A minibinder against a spore coat protein U domain

A surface of strands bordered by loops poses a mixed chemical problem: a binder must cover exposed nonpolar side chains while leaving nearby charges and backbone groups with partners or water. Here that surface belongs to a spore coat protein U domain-containing protein from Micrococcales.

Target sequence: MIMMVPTSATAATTSLSGTVNCTGTRTVYNTVRTMAEPSRTDLFLTKAAGGARSGYSMYIGVYIVANGNYHRAYFASANRYGTLQSGNNYVVNTRFRMTAQMAQASRGTCSNSWGGTLTF

Starting minibinder, 75 residues: MSLLSEREMRKVGKLFTFVIKTAYEEDDEELLEAAYEQVMEIYKERKKYSESQRKILEELIKFYEKVKKEMRKRR

Modelled complex:
């Protein structure tokens, strides 16, 4: 089982991290967060999961609890800013779970953790 | 990248303020410079933004400069 270590469940801006599997399948983390402001949910990715053969590209996103809608952004590498969902005016108090996956599966050694700073 | 709304720019300001503070607290020059690089990518399109939005970006740049100076004193 892959776990995300939450630093704050309700903060508008928070540090977070998580683990993914090396097979590249999507992880949907159990921690439920509540959007503090309507508009975009953004991430600055500080550490990316990956490996020498698969690279360090990731898809990271949000899963909307109420309707199961899923939104994601592509990160070519760590130290990048990206918008996980945009143009969707989710209201204050929309509940969501983070998602993450390696963009390509690793057949060998895989660094399976990622981390960043989220605004929501 | 699409232009940010007024509200979105305020969120971006909060995000980068948090990241720059984290870089200072962790003494992480690489993170500090990475955050600045991303702020500058937004800032290069500044003429497309309102005065209030540009002010948010300029305050982030000033904060970066202050933090960078303080981190250099640790050396």
């Amino acid at each position: 089982m892959i776990m995300m270590v939450p630093t704050s469940a309700t903060a508008a801006t928070t540090s977070l991290s998580g683990t993914v599997n090396c097979t590249g399948t999507r992880t949907v983390y159990n921690t439920v967060r509540t959007m503090a402001e309507p508009s975009r949910t953004d991430l600055f990715l500080t550490k990316a999961a990956g490996g020498a053969r698969s690279g360090y590209s990731m898809y990271i996103g949000v899963y909307i609890v109420a309707n199961g809608n899923y939104h994601r952004a592509y990160f070519a590498s760590a130290n990048r800013y990206g918008t996980l969902q945009s143009g969707n005016n989710y209201v204050v108090n929309t509940r969501f779970r983070m998602t993450a996956q390696m963009a390509q599966a690793s057949r060998g050694t895989c660094s399976n953790s990622w981390g960043g700073t989220l605004t929501f | 990248m699409s232009l940010l709304s007024e509200r979105e720019m305020r969120k971006v300001g909060k995000l980068f303020t948090f990241v720059i503070k984290t870089a200072y607290e962790e003494d992480d020059e690489e993170l500090l410079e990475a955050a600045y690089e991303q702020v500058m990518e937004i800032y290069k399109e500044r003429k497309k933004y309102s005065e209030s939005q540009r002010k948010i970006l300029e305050e982030l740049i000033k904060f970066y400069e202050k933090v960078k100076k303080e981190m250099r004193k640790r050396r």

All structures and effects on binding are computed estimates, not measurements. Initially, the binder's first helix lays L15 and F16 across target F44 and Y81 and runs past the target loop E37 to R40, while its second helix meets target F44, N79 and Y81. Each variant is made from the best design so far, called the parent.

1. The interaction between the target and the K11N, L31F, A34G, A35T variant is predicted to suffer. In the parent, binder K11 hydrogen-bonds to the backbone of target E37 and R40. On the second helix, A34 rests on target N79, while L31 and A35 only graze the site. The variant cannot be placed reliably, and no single substitution can be blamed. The parent stays.

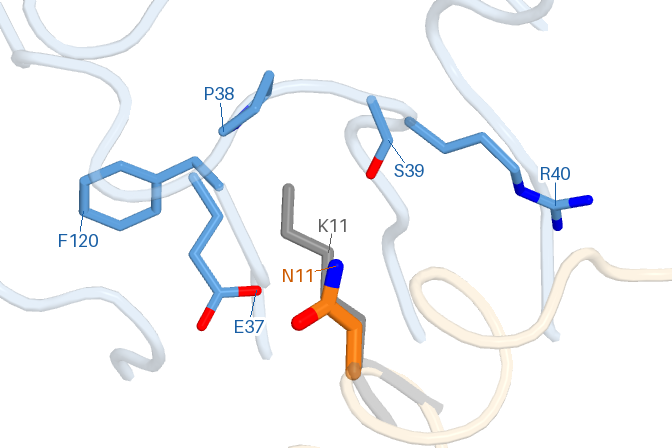
K11N laid onto the parent's pose beside target E37, P38, S39, R40 and F120, with the old side chain gray, the new one orange and target residues blue. Here and below, any dashes link polar atoms that lie close in one sampled model; some don't hold up in repeat predictions, and the text doesn't count them.

2. With the parent as the baseline, E8D raises predicted affinity. This first-helix glutamate lies against target R40; the shorter aspartate keeps that contact and adds a hydrogen bond to the R40 backbone, suggesting a better-matched reach. Elsewhere, binder R7 and F18 gain contacts with target S39 and S15, respectively, while Q38 loses its bond to the target Y81 backbone. E8D is carried forward.

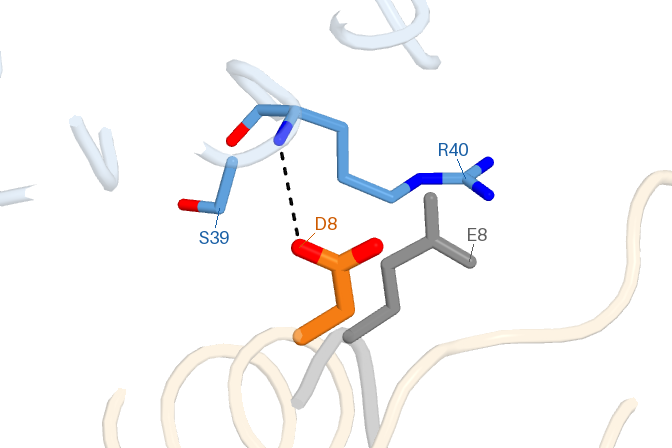
E8D with target S39 and R40.

3. Under the K11P variant, interaction with the target is expected to be favoured. The lysine, now bonding to target S39 and touching F120, gives way to a proline against R40. Binder L4 and R7 lose loop contacts, but Q38 regains its backbone bond and meets target R80, and I42 reaches target Y81. Better seating of the second helix may outweigh proline's usual cost in a helix. K11P is kept.

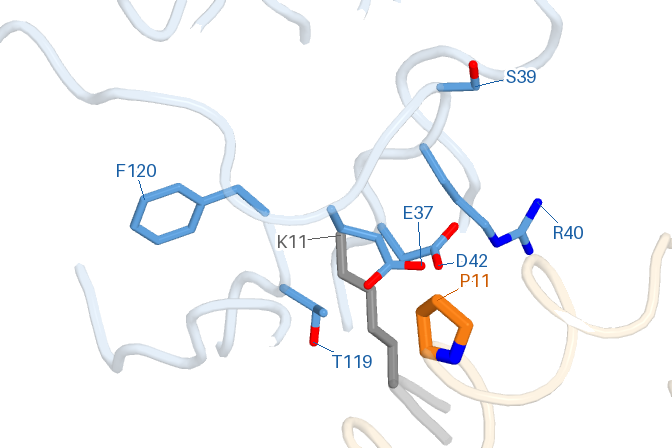
K11P with target E37, S39, R40 and F120.

4. K14R with Q38N is likely an improvement. On the first helix, a lysine with little contact becomes an arginine that touches target A11 and forms a salt bridge with E37. On the second, N38 preserves the glutamine's contacts with target F44, R80 and Y81 and adds a hydrogen bond to the N79 backbone. Either new polar pairing could explain the gain, and both substitutions are kept.

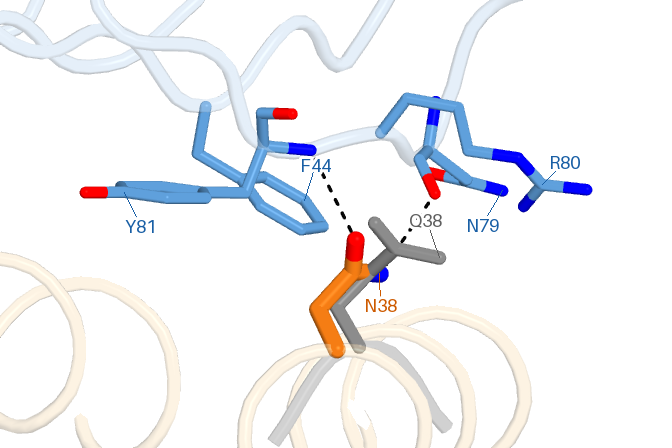
Q38N with target F44, N79, R80 and Y81.

5. The modelled interaction between the target and the L4P variant benefits. Neither side chain, in the binder's opening loop, holds a lasting contact with the target, so the contacts offer no explanation. Proline may stiffen the loop. This variant becomes the parent.

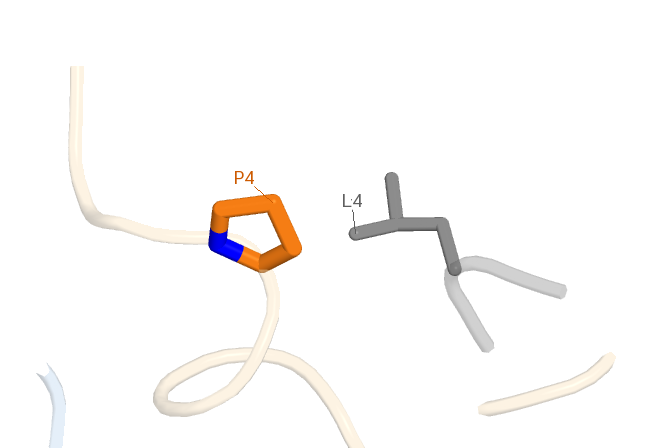
L4P, with the old binder laid onto the new pose and no target residue near enough to draw.

6. Relative to the parent, E6P lowers computed affinity. The backbone of E6, early in the first helix, hydrogen-bonds to target R40, whereas proline makes no consistent contact. New contacts elsewhere, including a salt bridge from binder E41 to target R80, apparently do not compensate for the lost bond or for proline's constraint on the backbone. The substitution is dropped.

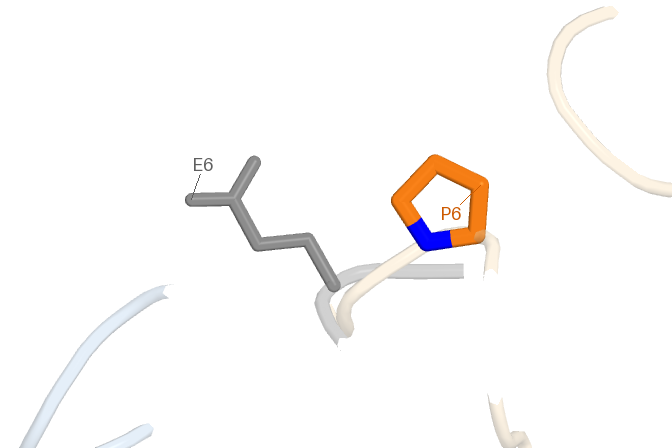
E6P, with the old binder laid onto the new pose and no target residue near enough to draw.

7. With S5N, E6D, P11K and V12A together, interaction is predicted to be favoured. The pose shifts. Where P11 touched target R40, the restored lysine lies against E37, T119 and F120 and hydrogen-bonds to S39 and the R40 backbone. Binder A12 settles on target Y81, which valine only brushed. Positions 5 and 6 lose their hydrogen bonds to target G87 and R40, but binder S2 and P4 now engage R40. Lysine's value may therefore depend on its surroundings, although no substitution is isolated here. All four are kept.

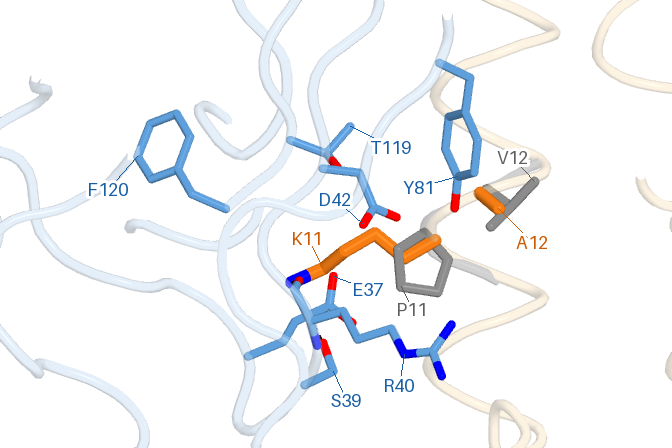
P11K and V12A with target E37, S39, R40, Y81, T119 and F120.

8. L31F is likely a setback. The second-helix leucine skims target F44, T46 and N79, and phenylalanine presses more fully on F44 and T46. Added contact does not explain a loss; perhaps the rigid ring fits awkwardly at this edge. Leucine stays.

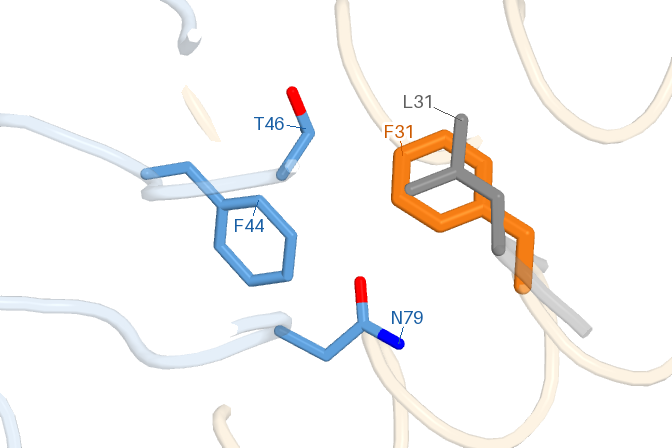
L31F with target F44, T46 and N79.

9. The predicted interaction between the target and the A35V variant is essentially unaffected. Valine reaches from the second helix to target F44, which alanine scarcely meets, and binder L3, L15 and V19 gain contacts. There seems to be room for a slightly larger group but little reward. The parent is retained.

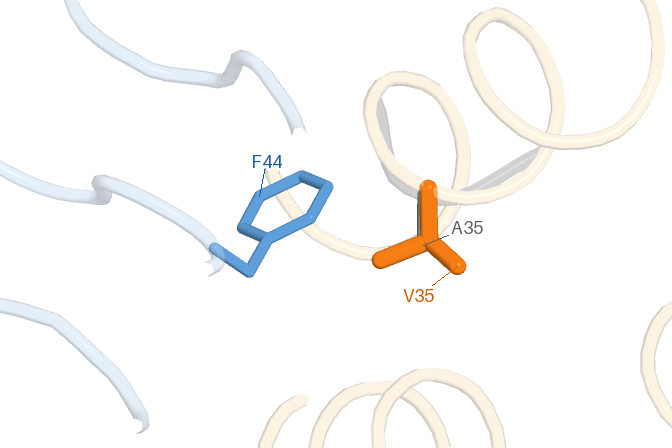
A35V with target F44.

10. Against the parent, L15P sharply lowers predicted affinity. The leucine lies at the centre of the interface, against target D42, F44, Y81, T117 and T119, and the variant has no dependable bound arrangement. Proline probably both removes this nonpolar cover and disrupts the middle of the first helix, since it lacks a backbone hydrogen-bond donor. It is discarded.

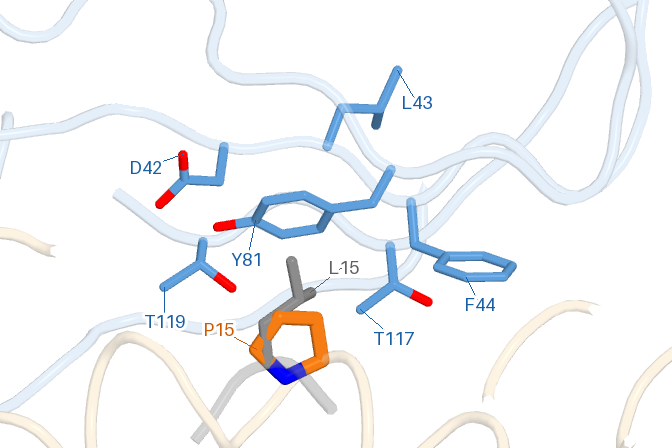
L15P with target D42, F44, Y81, T117 and T119.

11. Under the R7W variant, interaction is expected to be disfavoured. This first-helix arginine lies along target P38 and S39, while tryptophan meets E37 and P38. Binder K11 trades its bond to target S39 for one to the P38 backbone and leaves T119, and binder P4 leaves target R40. The bulky ring may unsettle the network around the loop. Arginine stays.

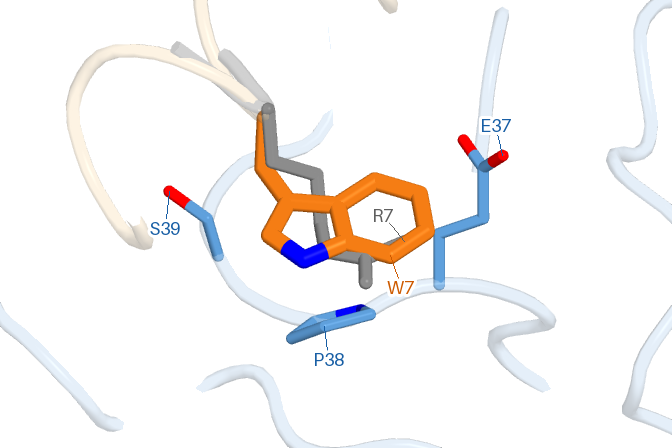
R7W with target E37, P38 and S39.

12. L3F is likely a wash. In the binder's opening loop, leucine hardly reaches target R40, whereas phenylalanine lies against R40 and Y81. However, binder P4 loses contact with R40, and D8 gives up its salt bridge and hydrogen bond there while bonding to target S39. Gains and losses plausibly cancel, and the parent stands.

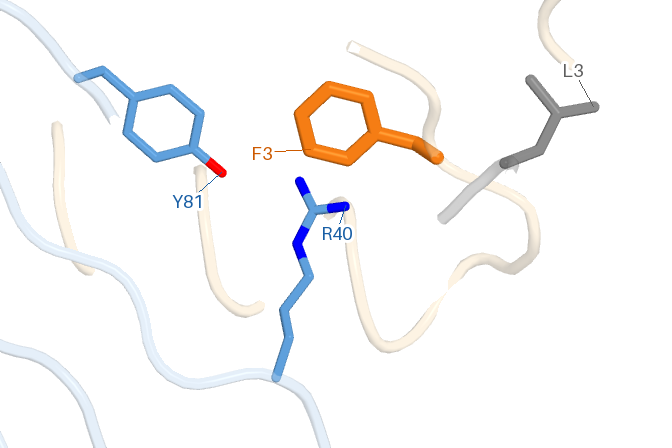
L3F with target R40 and Y81.

13. The computed interaction between the target and the F18H, A35V, N38D, E45D variant suffers greatly. H18 keeps phenylalanine's contacts with target T13 and T117, V35 meets F44 as it did harmlessly alone, and position 45 remains unengaged. D38 holds target Y81 but loses F44, R80 and the bond to the N79 backbone, perhaps because aspartate lacks asparagine's donor group. Binder F16 also leaves target F44. Histidine's greater polarity could contribute too, so the cause is unresolved. None is kept.

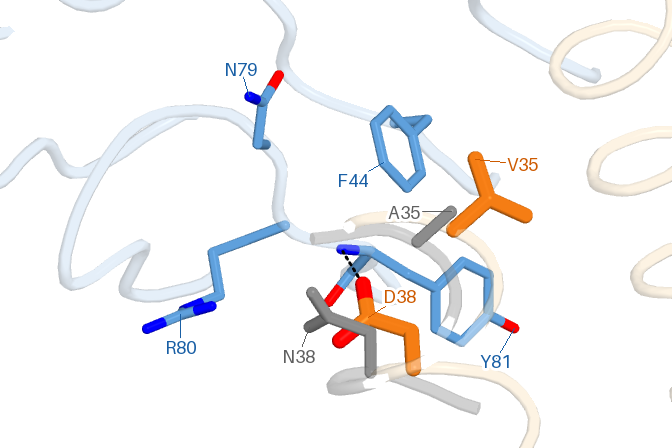
N38D and A35V with target F44, N79, R80 and Y81.

14. With the parent as the baseline, A12G lowers modelled affinity. Alanine's methyl group rests on target Y81; glycine loses this contact and only grazes D42. The missing methyl and a more flexible first helix are both plausible costs. Alanine is retained.

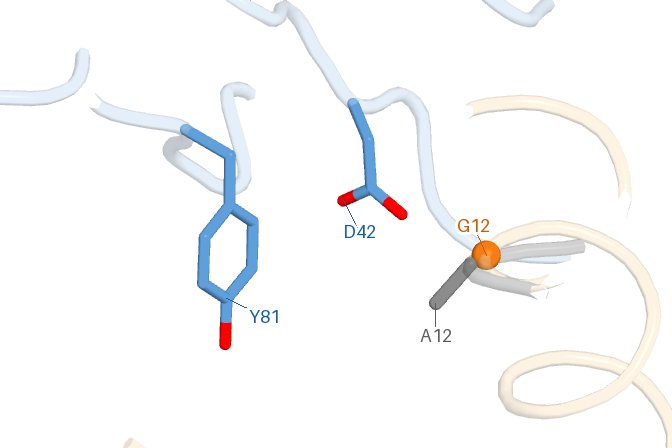
A12G with target D42 and Y81.

15. With S2D, P4Q, K11N and I42Y combined, interaction is predicted to be disfavoured. Binder positions 2 and 4 release target R40, N11 keeps only a faint touch in place of lysine's network, and D8 loses its bond to the R40 backbone. Binder Y42 meets target Y81, as isoleucine did. A looser hold on the target loop is a reasonable explanation, though it cannot be assigned to one substitution. The parent stays.

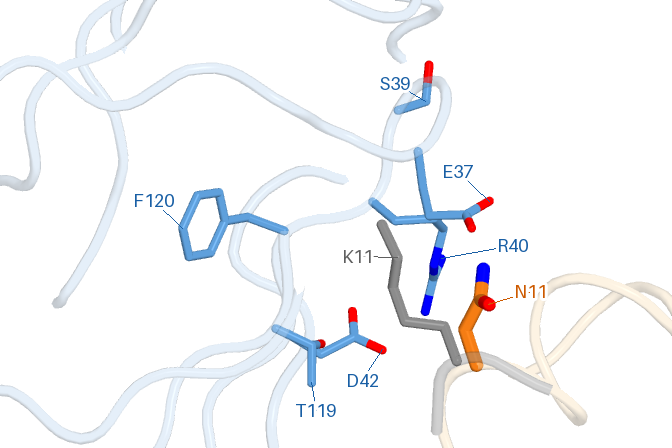
K11N with target E37, S39, R40, D42, T119 and F120.

16. K11S with F16A is likely a large setback. Serine touches target R40 but makes none of lysine's hydrogen bonds. Binder F16 covers target F44 and Y81, whereas alanine only just reaches Y81. The polar edge and aromatic centre probably weaken together, in unknown proportions. Neither substitution is kept.

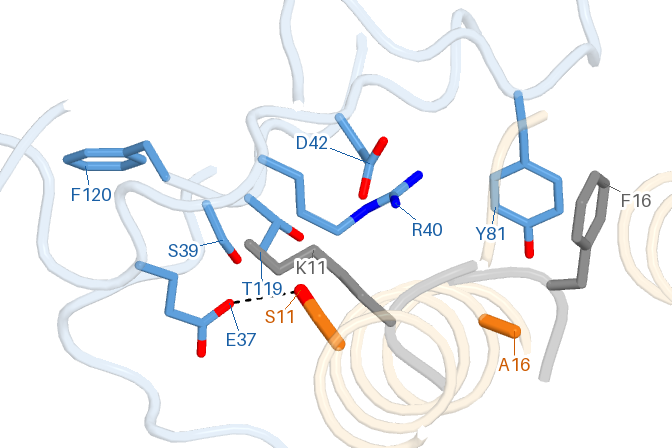
K11S and F16A with target E37, S39, R40, Y81, T119 and F120.

The best design is variant 7, which is predicted to bind far better than the start, with a confidently modelled interface. It carries L4P, S5N, E6D, E8D, V12A, K14R and Q38N, and position 11 has returned to lysine.

Final sequence: MSLPNDRDMRKAGRLFTFVIKTAYEEDDEELLEAAYENVMEIYKERKKYSESQRKILEELIKFYEKVKKEMRKRR

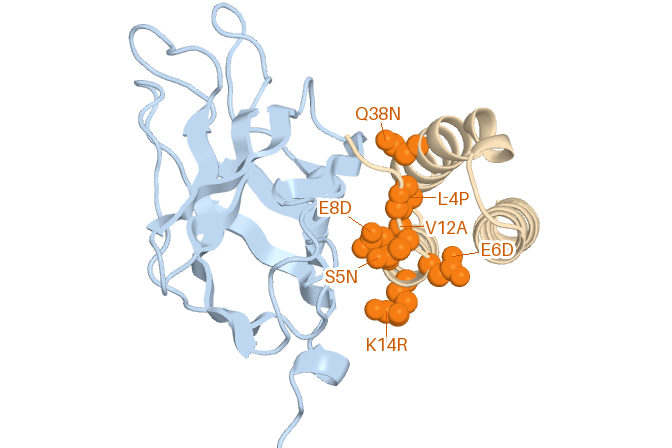
The final complex, with the target pale blue, the binder pale orange and side chains that differ from the start as orange spheres.

The predictions favour a nonpolar helical face over target F44, Y81 and the neighbouring threonines: binder L15 and F16 at the centre, F18 and V19 alongside, and alanine rather than glycine at 12. At the target's E37 to R40 loop, they favour a short acid at binder position 8 and arginine over tryptophan at 7, supported by proline at 4. Lysine at 11 is well connected in the final pose, although proline is preferred in an earlier parent. Arginine at 14, pairing with target E37, and asparagine at 38, bonding to the N79 and Y81 backbone, are favoured as a pair.

The predictions argue against proline at binder positions 6 and 15. Less certainly, because the evidence comes from combined substitutions, they disfavour short polar residues at 11, loss of the ring at 16 and an acid at 38. Extra bulk at 3, 31 or 35 adds contact without improving predicted binding.